Antibody Fv design against a Collinsella stercoris protein

The target is a DUF4097 domain-containing protein from Collinsella stercoris, possibly a single domain of it.

Target sequence: MPASFTGEIEVHSDSGDVVAADVRELAGLFASTSNGDVIAKNVSATKLDAINENGDTLLSGVESEAILATNFNGDISLGGATARKAQVVNENGDIMLVDMSLKSALTCNSVNGHISAQRLDVVTSSVENANGALEA

Starting Fv, numbered sequentially along each chain: VH: QVQLKQSGPGLVQPSQSLSITCTVSGFSSTILNVHWVRQSPGKGLEWLGLIVTDFPPQYSPAFISRLSISEDNSKSQVFFKMNSLQADDTAIYFCARKMRGRSSYIMHYWGQGTSVTVSS VL: DIVMTQSQKFMSTTVGDRVSITCKASQNINNYLAWYQQKPGQSPKLLIYSASTRNTGVPDRFTGSGSGTDFTLTISNMQSEDLADYFCQQYYSTSPLTFGGGTKLEIK

In silico complex, binder last:
């Protein structure tokens, strides 16, 4: 009985990077930092939350049911993601989405930044940008 | 102290290729976000492209047919290659990186430049 | 492509003066504008982004203003080390990013 595959990982930093790489079969991954980068690469988790205040967020090669990526200042980049749904929220910075396969929905909001999306396979999408350009 | 160091030849024959390596040091992040820009007296500053870690490169439409940008994140290196050079490609070629927590399209850290002359 | 126009290629000035360098975009770019300084033989140096936000370490005498299509870089109390070329860059449209032609500050 693999009890380790039902666990949750929470990693928090104030001024450093949070990096999760090559971690599989989690029930949840919650990663946050105030002043650094949040990086998740080749991760599978039922729920994946990436929260950043002042820095860049990169999610690459992720497999999930629900992805949440939230930044206040900096870029959010999602590439090669498979999930049921994803929510990406940015206040000041750019959002880049590439090779997304979502079984349900994408919600993508930015106030001050560009949203760029390529090769999205989703059922529904809601993309809003207040003060930037949208490019697809 | 963040530094971008460029290497590559300064003299190129017409119709040959230009290759430049940009090495990033002194930066703690594993995310590369590197632009290429050239500067010539006739055309000023021209943006050539951008590469971000684990993402396909973005190319200026004017150069996309002969430009290739790639990276090796484990060495903090970005590779620039431009084919079929002609005399009007004579310029100083720069790599440049964004600052963490700022837009991808603002160039804060600059390499020293590579002066390229395309001789006849 | 968004064309960035700096109508004055050269400006004559003297130490202590207030200098204003203009940049005009061919379409609305909101506040997605950066200013760079370049001294002879050197790489560009970022001064201003978001039209008016001073980059880290840039002296208070450099001020960016404007939005939409008309932008200004102002240098108050001009210093000898401020003699350089100045370029604007738009980042509203990213395919491609585009620069102004530059303005060179010279001594009278």
């Amino acid at each position: 009985m693999p009890a380790s595959f039902t666990g949750e990982i929470e990693v928090h930093s104030d001024s450093g990077d949070v990096v999760a790489a090559d971690v599989r079969e989690l029930a949840g991954l919650f990663a946050s930092t105030s002043n650094g980068d949040v990086i998740a690469k080749n991760v599978s988790a039922t729920k994946l939350d990436a929260i950043n205040e002042n820095g860049d967020t990169l999610l690459s090669g992720v497999e999930s049911e629900a992805i949440l990526a939230t930044n206040f200042n900096g870029d959010i980049s999602l590439g090669g993601a498979t999930a049921r749904k994803a929510q990406v929220v940015n206040e000041n910075g750019d959002i880049m989405l590439v090779d997304m396969s979502l079984k349900s929905a994408l919600t993508c909001n930015s106030v001050n930044g560009h949203i760029s999306a390529q090769r999205l396979d989703v059922v529904t999408s809601s993309v809003e940008n207040a003060n930037g350009a949208l490019e697809a | 102290q963040v530094q971008l160091k460029q290497s590559g030849p300064g003299l190129v024959q017409p119709s040959q290729s230009l290759s430049i390596t940009c090495t990033v040091s002194g930066f703690s992040s594993t995310i590369l976000n590197v632009h290429w820009v050239r500067q010539s007296p006739g055309k000023g500053l021209e943006w050539l492209g951008l590469i971000v870690t684990d993402f396909p490169p973005q190319y200026s439409p004017a150069f996309i047919s002969r430009l290739s940008i790639s990276e090796d994140n484990s060495k903090s290196q970005v590779f620039f290659k431009m084919n079929s050079l002609q005399a009007d490609d004579t310029a100083i070629y720069f790599c440049a990186r964004k600052m963490r927590g700022r837009s991808s399209y603002i160039m804060h850290y600059w390499g020293q430049g590579t002066s390229v002359t395309v001789s006849s | 492509d968004i064309v960035m126009t700096q109508s004055q290629k050269f400006m004559s000035t003297t130490v202590g003066d207030r200098v204003s360098i203009t940049c005009k975009a061919s379409q609305n770019i909101n506040n997605y504008l950066a200013w760079y300084q370049q001294k002879p033989g050197q790489s560009p140096k970022l001064l201003i982004y978001s039209a008016s936000t001073r980059n880290t370490g840039v002296p208070d005498r450099f001020t960016g203003s404007g939005s939409g299509t008309d932008f200004t870089l102002t240098i108050s109390n001009m210093q000898s080390e401020d003699l350089a070329d100045y370029f604007c860059q738009q980042y509203y449209s990213t395919s491609p990013l585009t620069f102004g032609g530059g303005t060179k500050l010279e001594i009278k």

Nothing here comes from an assay; all structures and effects on binding are model predictions.

Step 1. Carrying VH S104->F, the binder is predicted to hold the target more strongly than the starting design does. In CDR-H3, the serine hydrogen bonds to target D75 through its side chain, and to D75 and D94 through its backbone. Phenylalanine gives up the hydroxyl but keeps the backbone bonds, and lays its ring against target D75, D94 and M96. The added packing probably outweighs the lost bond. This design becomes the baseline.

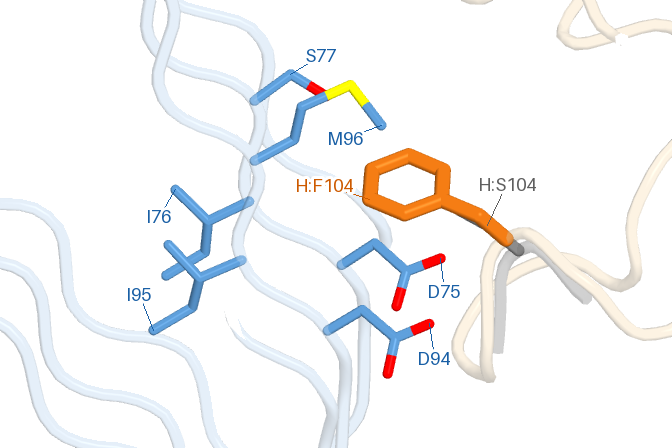
VH S104->F near target D75, D94 and M96, with the old side chain gray, the new one orange and target residues blue. Here and below, any dashes link polar atoms that lie close in one sampled model; only those that persist from model to model count as bonds in the text.

Step 2. Assuming the binder acquires VH S29->A/R102->T, the modelled complex is about as stable as before. Alanine in CDR-H1 loses the serine's hydrogen bond and packing with target D37. Position 102 only grazes the target around D75 with either side chain. Both mutations may be minor, or they may cancel. The baseline stays.

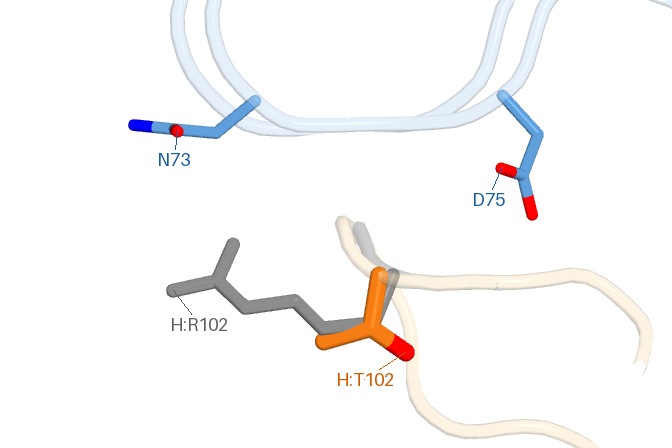
VH R102->T with target N73 and D75.

Step 3. Honestly, the VH S28->L/G101->S mutant looks like a wash in the prediction. Position 28 remains at the fringe, by target D17. Serine at 101 keeps the backbone bond to target D56 and bonds to the backbone of G55, while the glycine's bond to G74 disappears. This looks like an even trade, and neither mutation is kept.

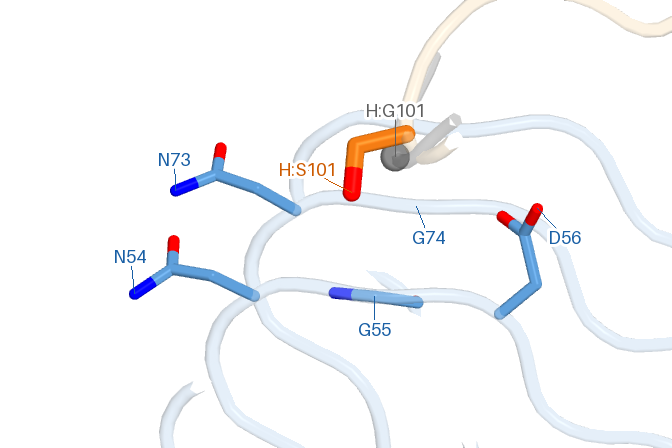
VH G101->S with target G55, D56 and G74.

Step 4. After VH I31->L, the binder shows rough parity with the baseline in predicted affinity. Both isomers pack against target D37, I39 and L58, so this CDR-H1 site seems to accept aliphatic bulk with either branching. The baseline keeps isoleucine.

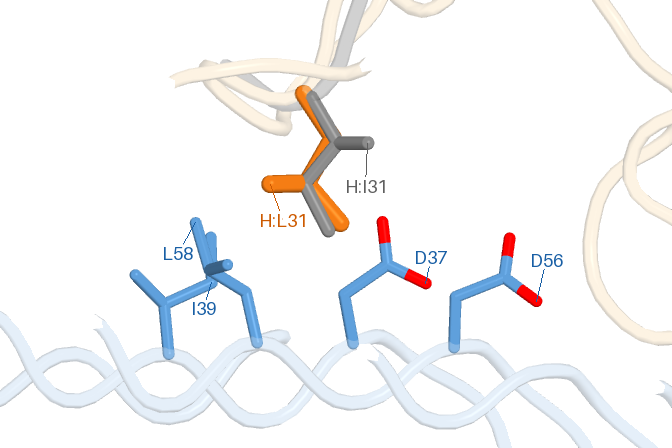
VH I31->L with target D37, I39 and L58.

Step 5. VH R102->S versus the baseline: predicted better. The arginine only skims target D56, N73, G74 and D75, with no steady salt bridge, and serine likewise just brushes D56 and D75. Nearby, VH R100 gains packing on target G36 and D37, though other packing is lost. A smaller side chain may let the loop settle, but the contacts give no clear explanation, and threonine brought no gain when paired with VH S29->A. S102 joins the baseline.

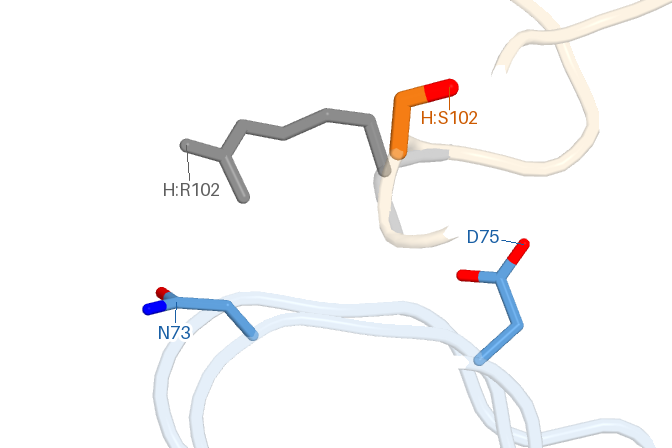
VH R102->S with target N73 and D75.

Step 6. Note: VH R100->K/Y105->W with VL S95->M is expected to weaken the complex. Lysine retains the salt bridges to target D17 and D37 but loses arginine's packing on G36 and G55. Tryptophan hardly reaches target D94 and H114, where tyrosine packed. VL position 95 stays marginal to target E135. Poorer packing by CDR-H3 is a plausible cause, though no single mutation can be blamed. The baseline stands.

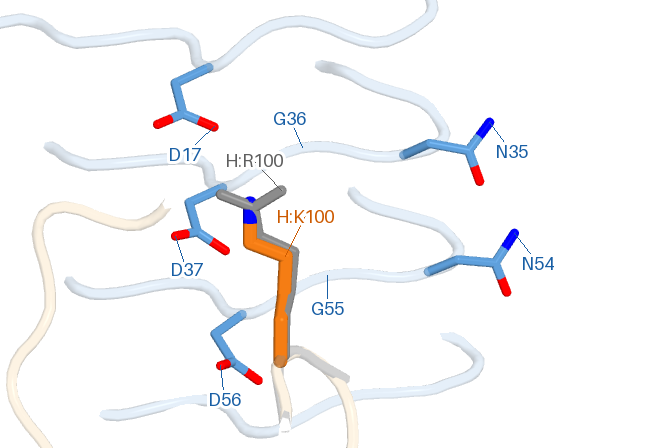
VH R100->K with target D17, G36, D37 and G55.

Step 7. Carrying VH F55->L/I106->E, the binder forms a stronger predicted interaction than the baseline. Leucine in CDR-H2 still covers target S77, G79, M96 and V98, but lets go of L58 and L78. Position 106 has no lasting target contact before or after. Elsewhere, VL Y92 and T94 lose backbone bonds to target H114 and E135, respectively. These losses leave the gain unexplained, and either mutation could be responsible. Both are carried forward.

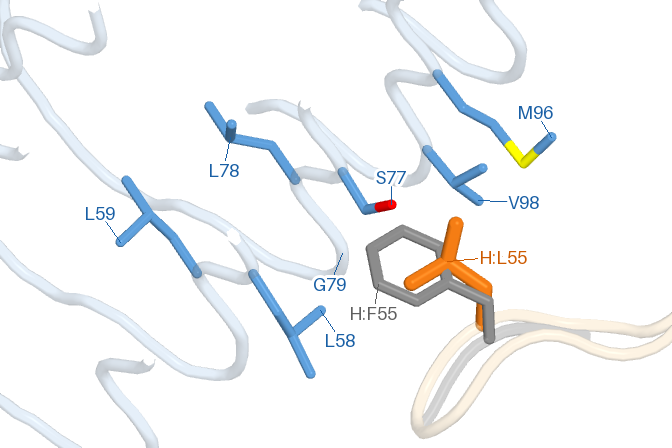
VH F55->L with target L58, S77, G79, M96 and V98.

Step 8. Assuming the binder acquires VH S28->Q/T53->M with VL Y92->M, the complex is predicted to be more stable. VH M53 keeps the threonine's packing on target L58 and extends to K41, whose long aliphatic stem suits a methionine. Its neighbour VH V52 also packs on target M96. VH Q28 remains peripheral, and VL M92 rests on target A133 as tyrosine did. Broader CDR-H2 packing may account for the gain, but no variant isolates it. All these mutations enter the baseline.

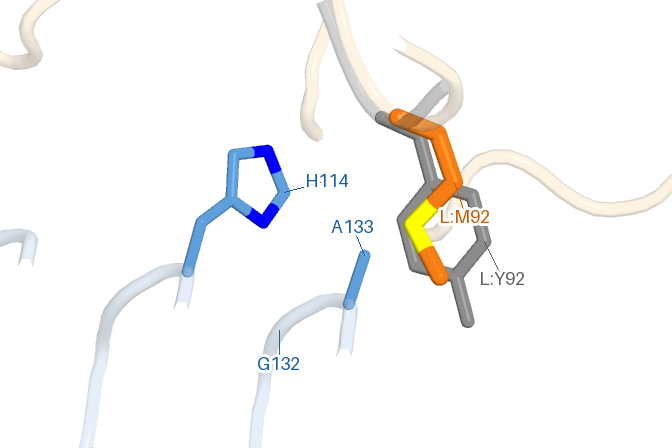
VL Y92->M with target H114, G132 and A133.

Step 9. The VH V52->I mutant looks about even with the baseline in the model. Valine and isoleucine both pack on target M96, and the extra carbon finds no new partner. VL M92 picks up target G132 without evident benefit. Valine stays.

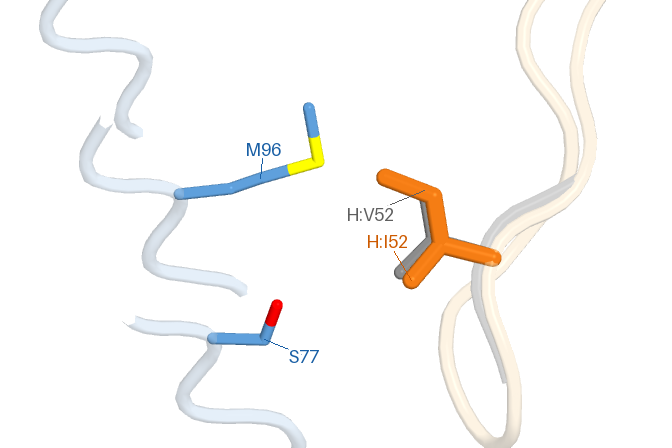
VH V52->I with target S77 and M96.

Step 10. After VH L55->F/Y105->S with VL N30->Y, the binder shows a loss in predicted affinity. Phenylalanine recovers target L58 and L78, but VH S105 no longer packs on target H114. VL Y30 loses the asparagine's faint touch on target G132. The packing of VH V52 on target M96 and the bond from VL T94 to target E135 also go. The wider reach at 55 does not appear to make up for these losses, and the baseline is unchanged.

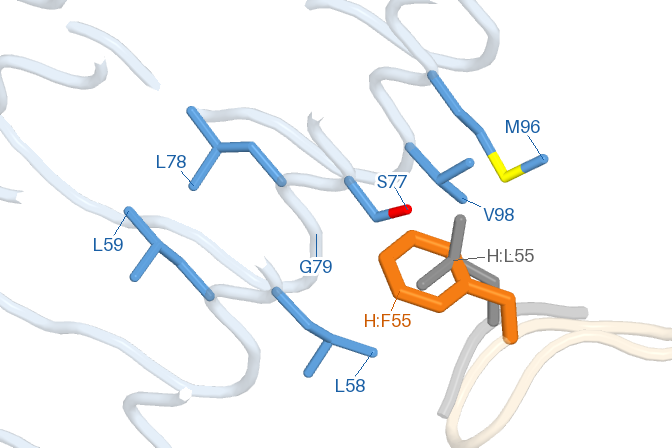
VH L55->F with target L58, L78, M96 and V98.

Step 11. VH T30->E with VL S93->A versus the baseline: predicted equivalent. VH position 30 only skirts target D37 and I39, and glutamate adds a passing touch on V19. VL position 93 makes no stable contact in either form. Both seem too peripheral to matter much, and neither is kept.

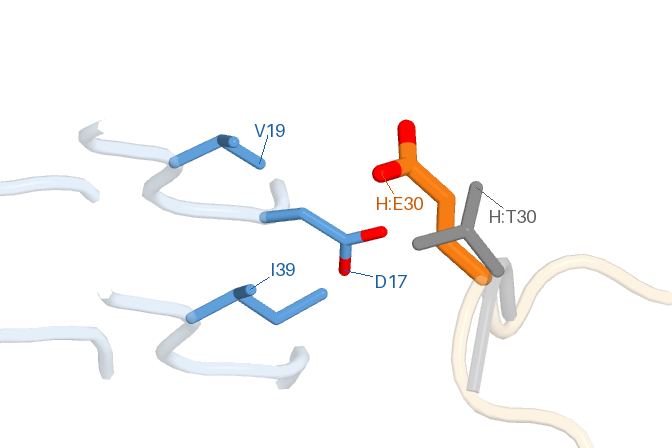
VH T30->E with target D17, V19 and I39.

Step 12. Note: VH D54->E/R100->K/S102->D is expected to weaken the complex greatly. Glutamate keeps the salt bridge to target K41 but loses aspartate's hydrogen bond and packing with S60. This time lysine at 100 holds neither salt bridge to target D17 or D37. VH D102 barely meets target D75, but brings negative charge toward an acidic surface. Lost pairing and repulsion could both contribute. The baseline remains.

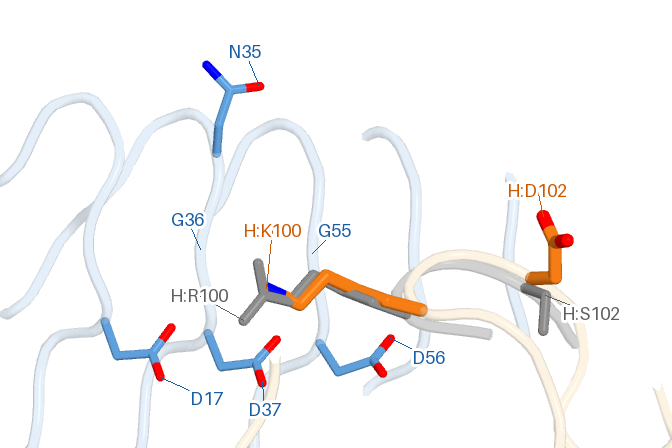
VH R100->K/S102->D with target D17, D37 and D56.

Step 13. Carrying VH Y105->I with VL Y91->F, the binder is predicted to interact far more weakly than the baseline. Isoleucine loses the tyrosine's packing on target H114, and VL F91 loses the backbone bond to that histidine. The disruption spreads along CDR-H3: VH K98 and G101 release target D56, VH S103 releases target D94, and VH E106 comes near the like charge of D94. Phenylalanine has the same backbone as tyrosine, so a shifted pose is likelier than a purely local effect. Neither mutation is kept.

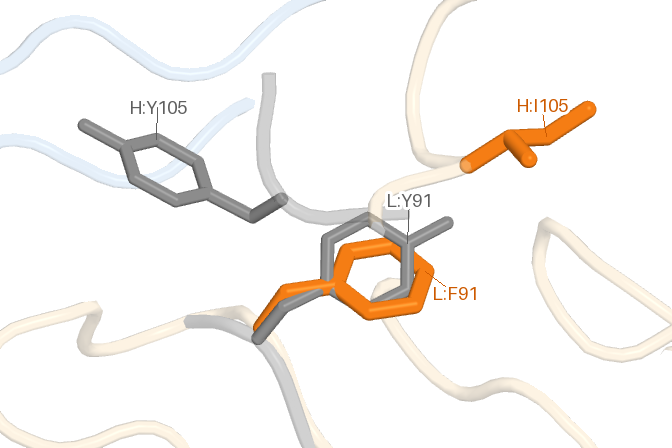
VH Y105->I and VL Y91->F, with the old binder overlaid on the new pose and no target residue near enough to draw.

Step 14. Assuming the binder acquires VH P56->N with VL Y32->F, the computed complex is about as stable as before. Asparagine loosens the proline's packing on target V98. VL F32 keeps its ring against target H114, N131 and G132 but loses the hydrogen bond to the N131 backbone. VL N30 gains a bond to target N131, which may compensate. The baseline stays.

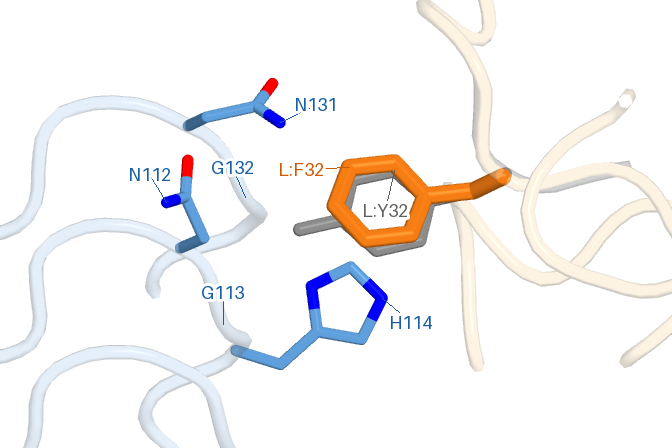
VL Y32->F with target H114, N131 and G132.

The best design overall is the baseline from step 8, predicted to bind far better than the start. It carries VH S28->Q/T53->M/F55->L/R102->S/S104->F/I106->E and VL Y92->M.

Final Fv: VH: QVQLKQSGPGLVQPSQSLSITCTVSGFQSTILNVHWVRQSPGKGLEWLGLIVMDLPPQYSPAFISRLSISEDNSKSQVFFKMNSLQADDTAIYFCARKMRGSSFYEMHYWGQGTSVTVSS VL: DIVMTQSQKFMSTTVGDRVSITCKASQNINNYLAWYQQKPGQSPKLLIYSASTRNTGVPDRFTGSGSGTDFTLTISNMQSEDLADYFCQQYMSTSPLTFGGGTKLEIK

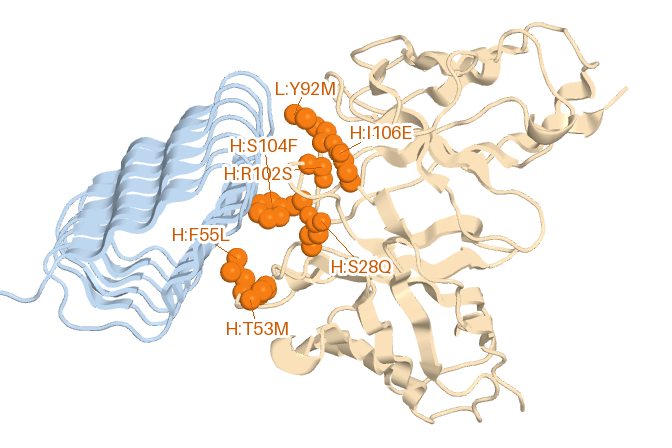
The whole final complex, with the target pale blue, the binder pale orange and side chains that differ from the start as orange spheres.

For this target, the predictions favor a CDR-H3 that meets the aspartates with positive charge and hydrogen bonds. VH K98 pairs with target D56 and D75, and VH R100 with D17 and D37, while VH G101, S103 and F104 bond to D56, D75 or D94. The gains traceable to single mutations are an aromatic ring at VH 104, reaching target M96, and serine in place of arginine at VH 102.

Beside these charges, the predictions favor nonpolar side chains at VH 31, 52, 53 and 55, covering target I39, L58, M96 and V98, with VH D54 meeting target K41 and S60. Around target H114, they favor retaining VH Y105, VL Y91 and a ring at VL 32, with VL T94 bonding to target E135.

The mutations to avoid are lysine at VH 100, replacement of VH Y105 or VL Y91, glutamate at VH 54 and aspartate at VH 102. Each appears only in combinations predicted to bind worse, so its individual cost remains uncertain.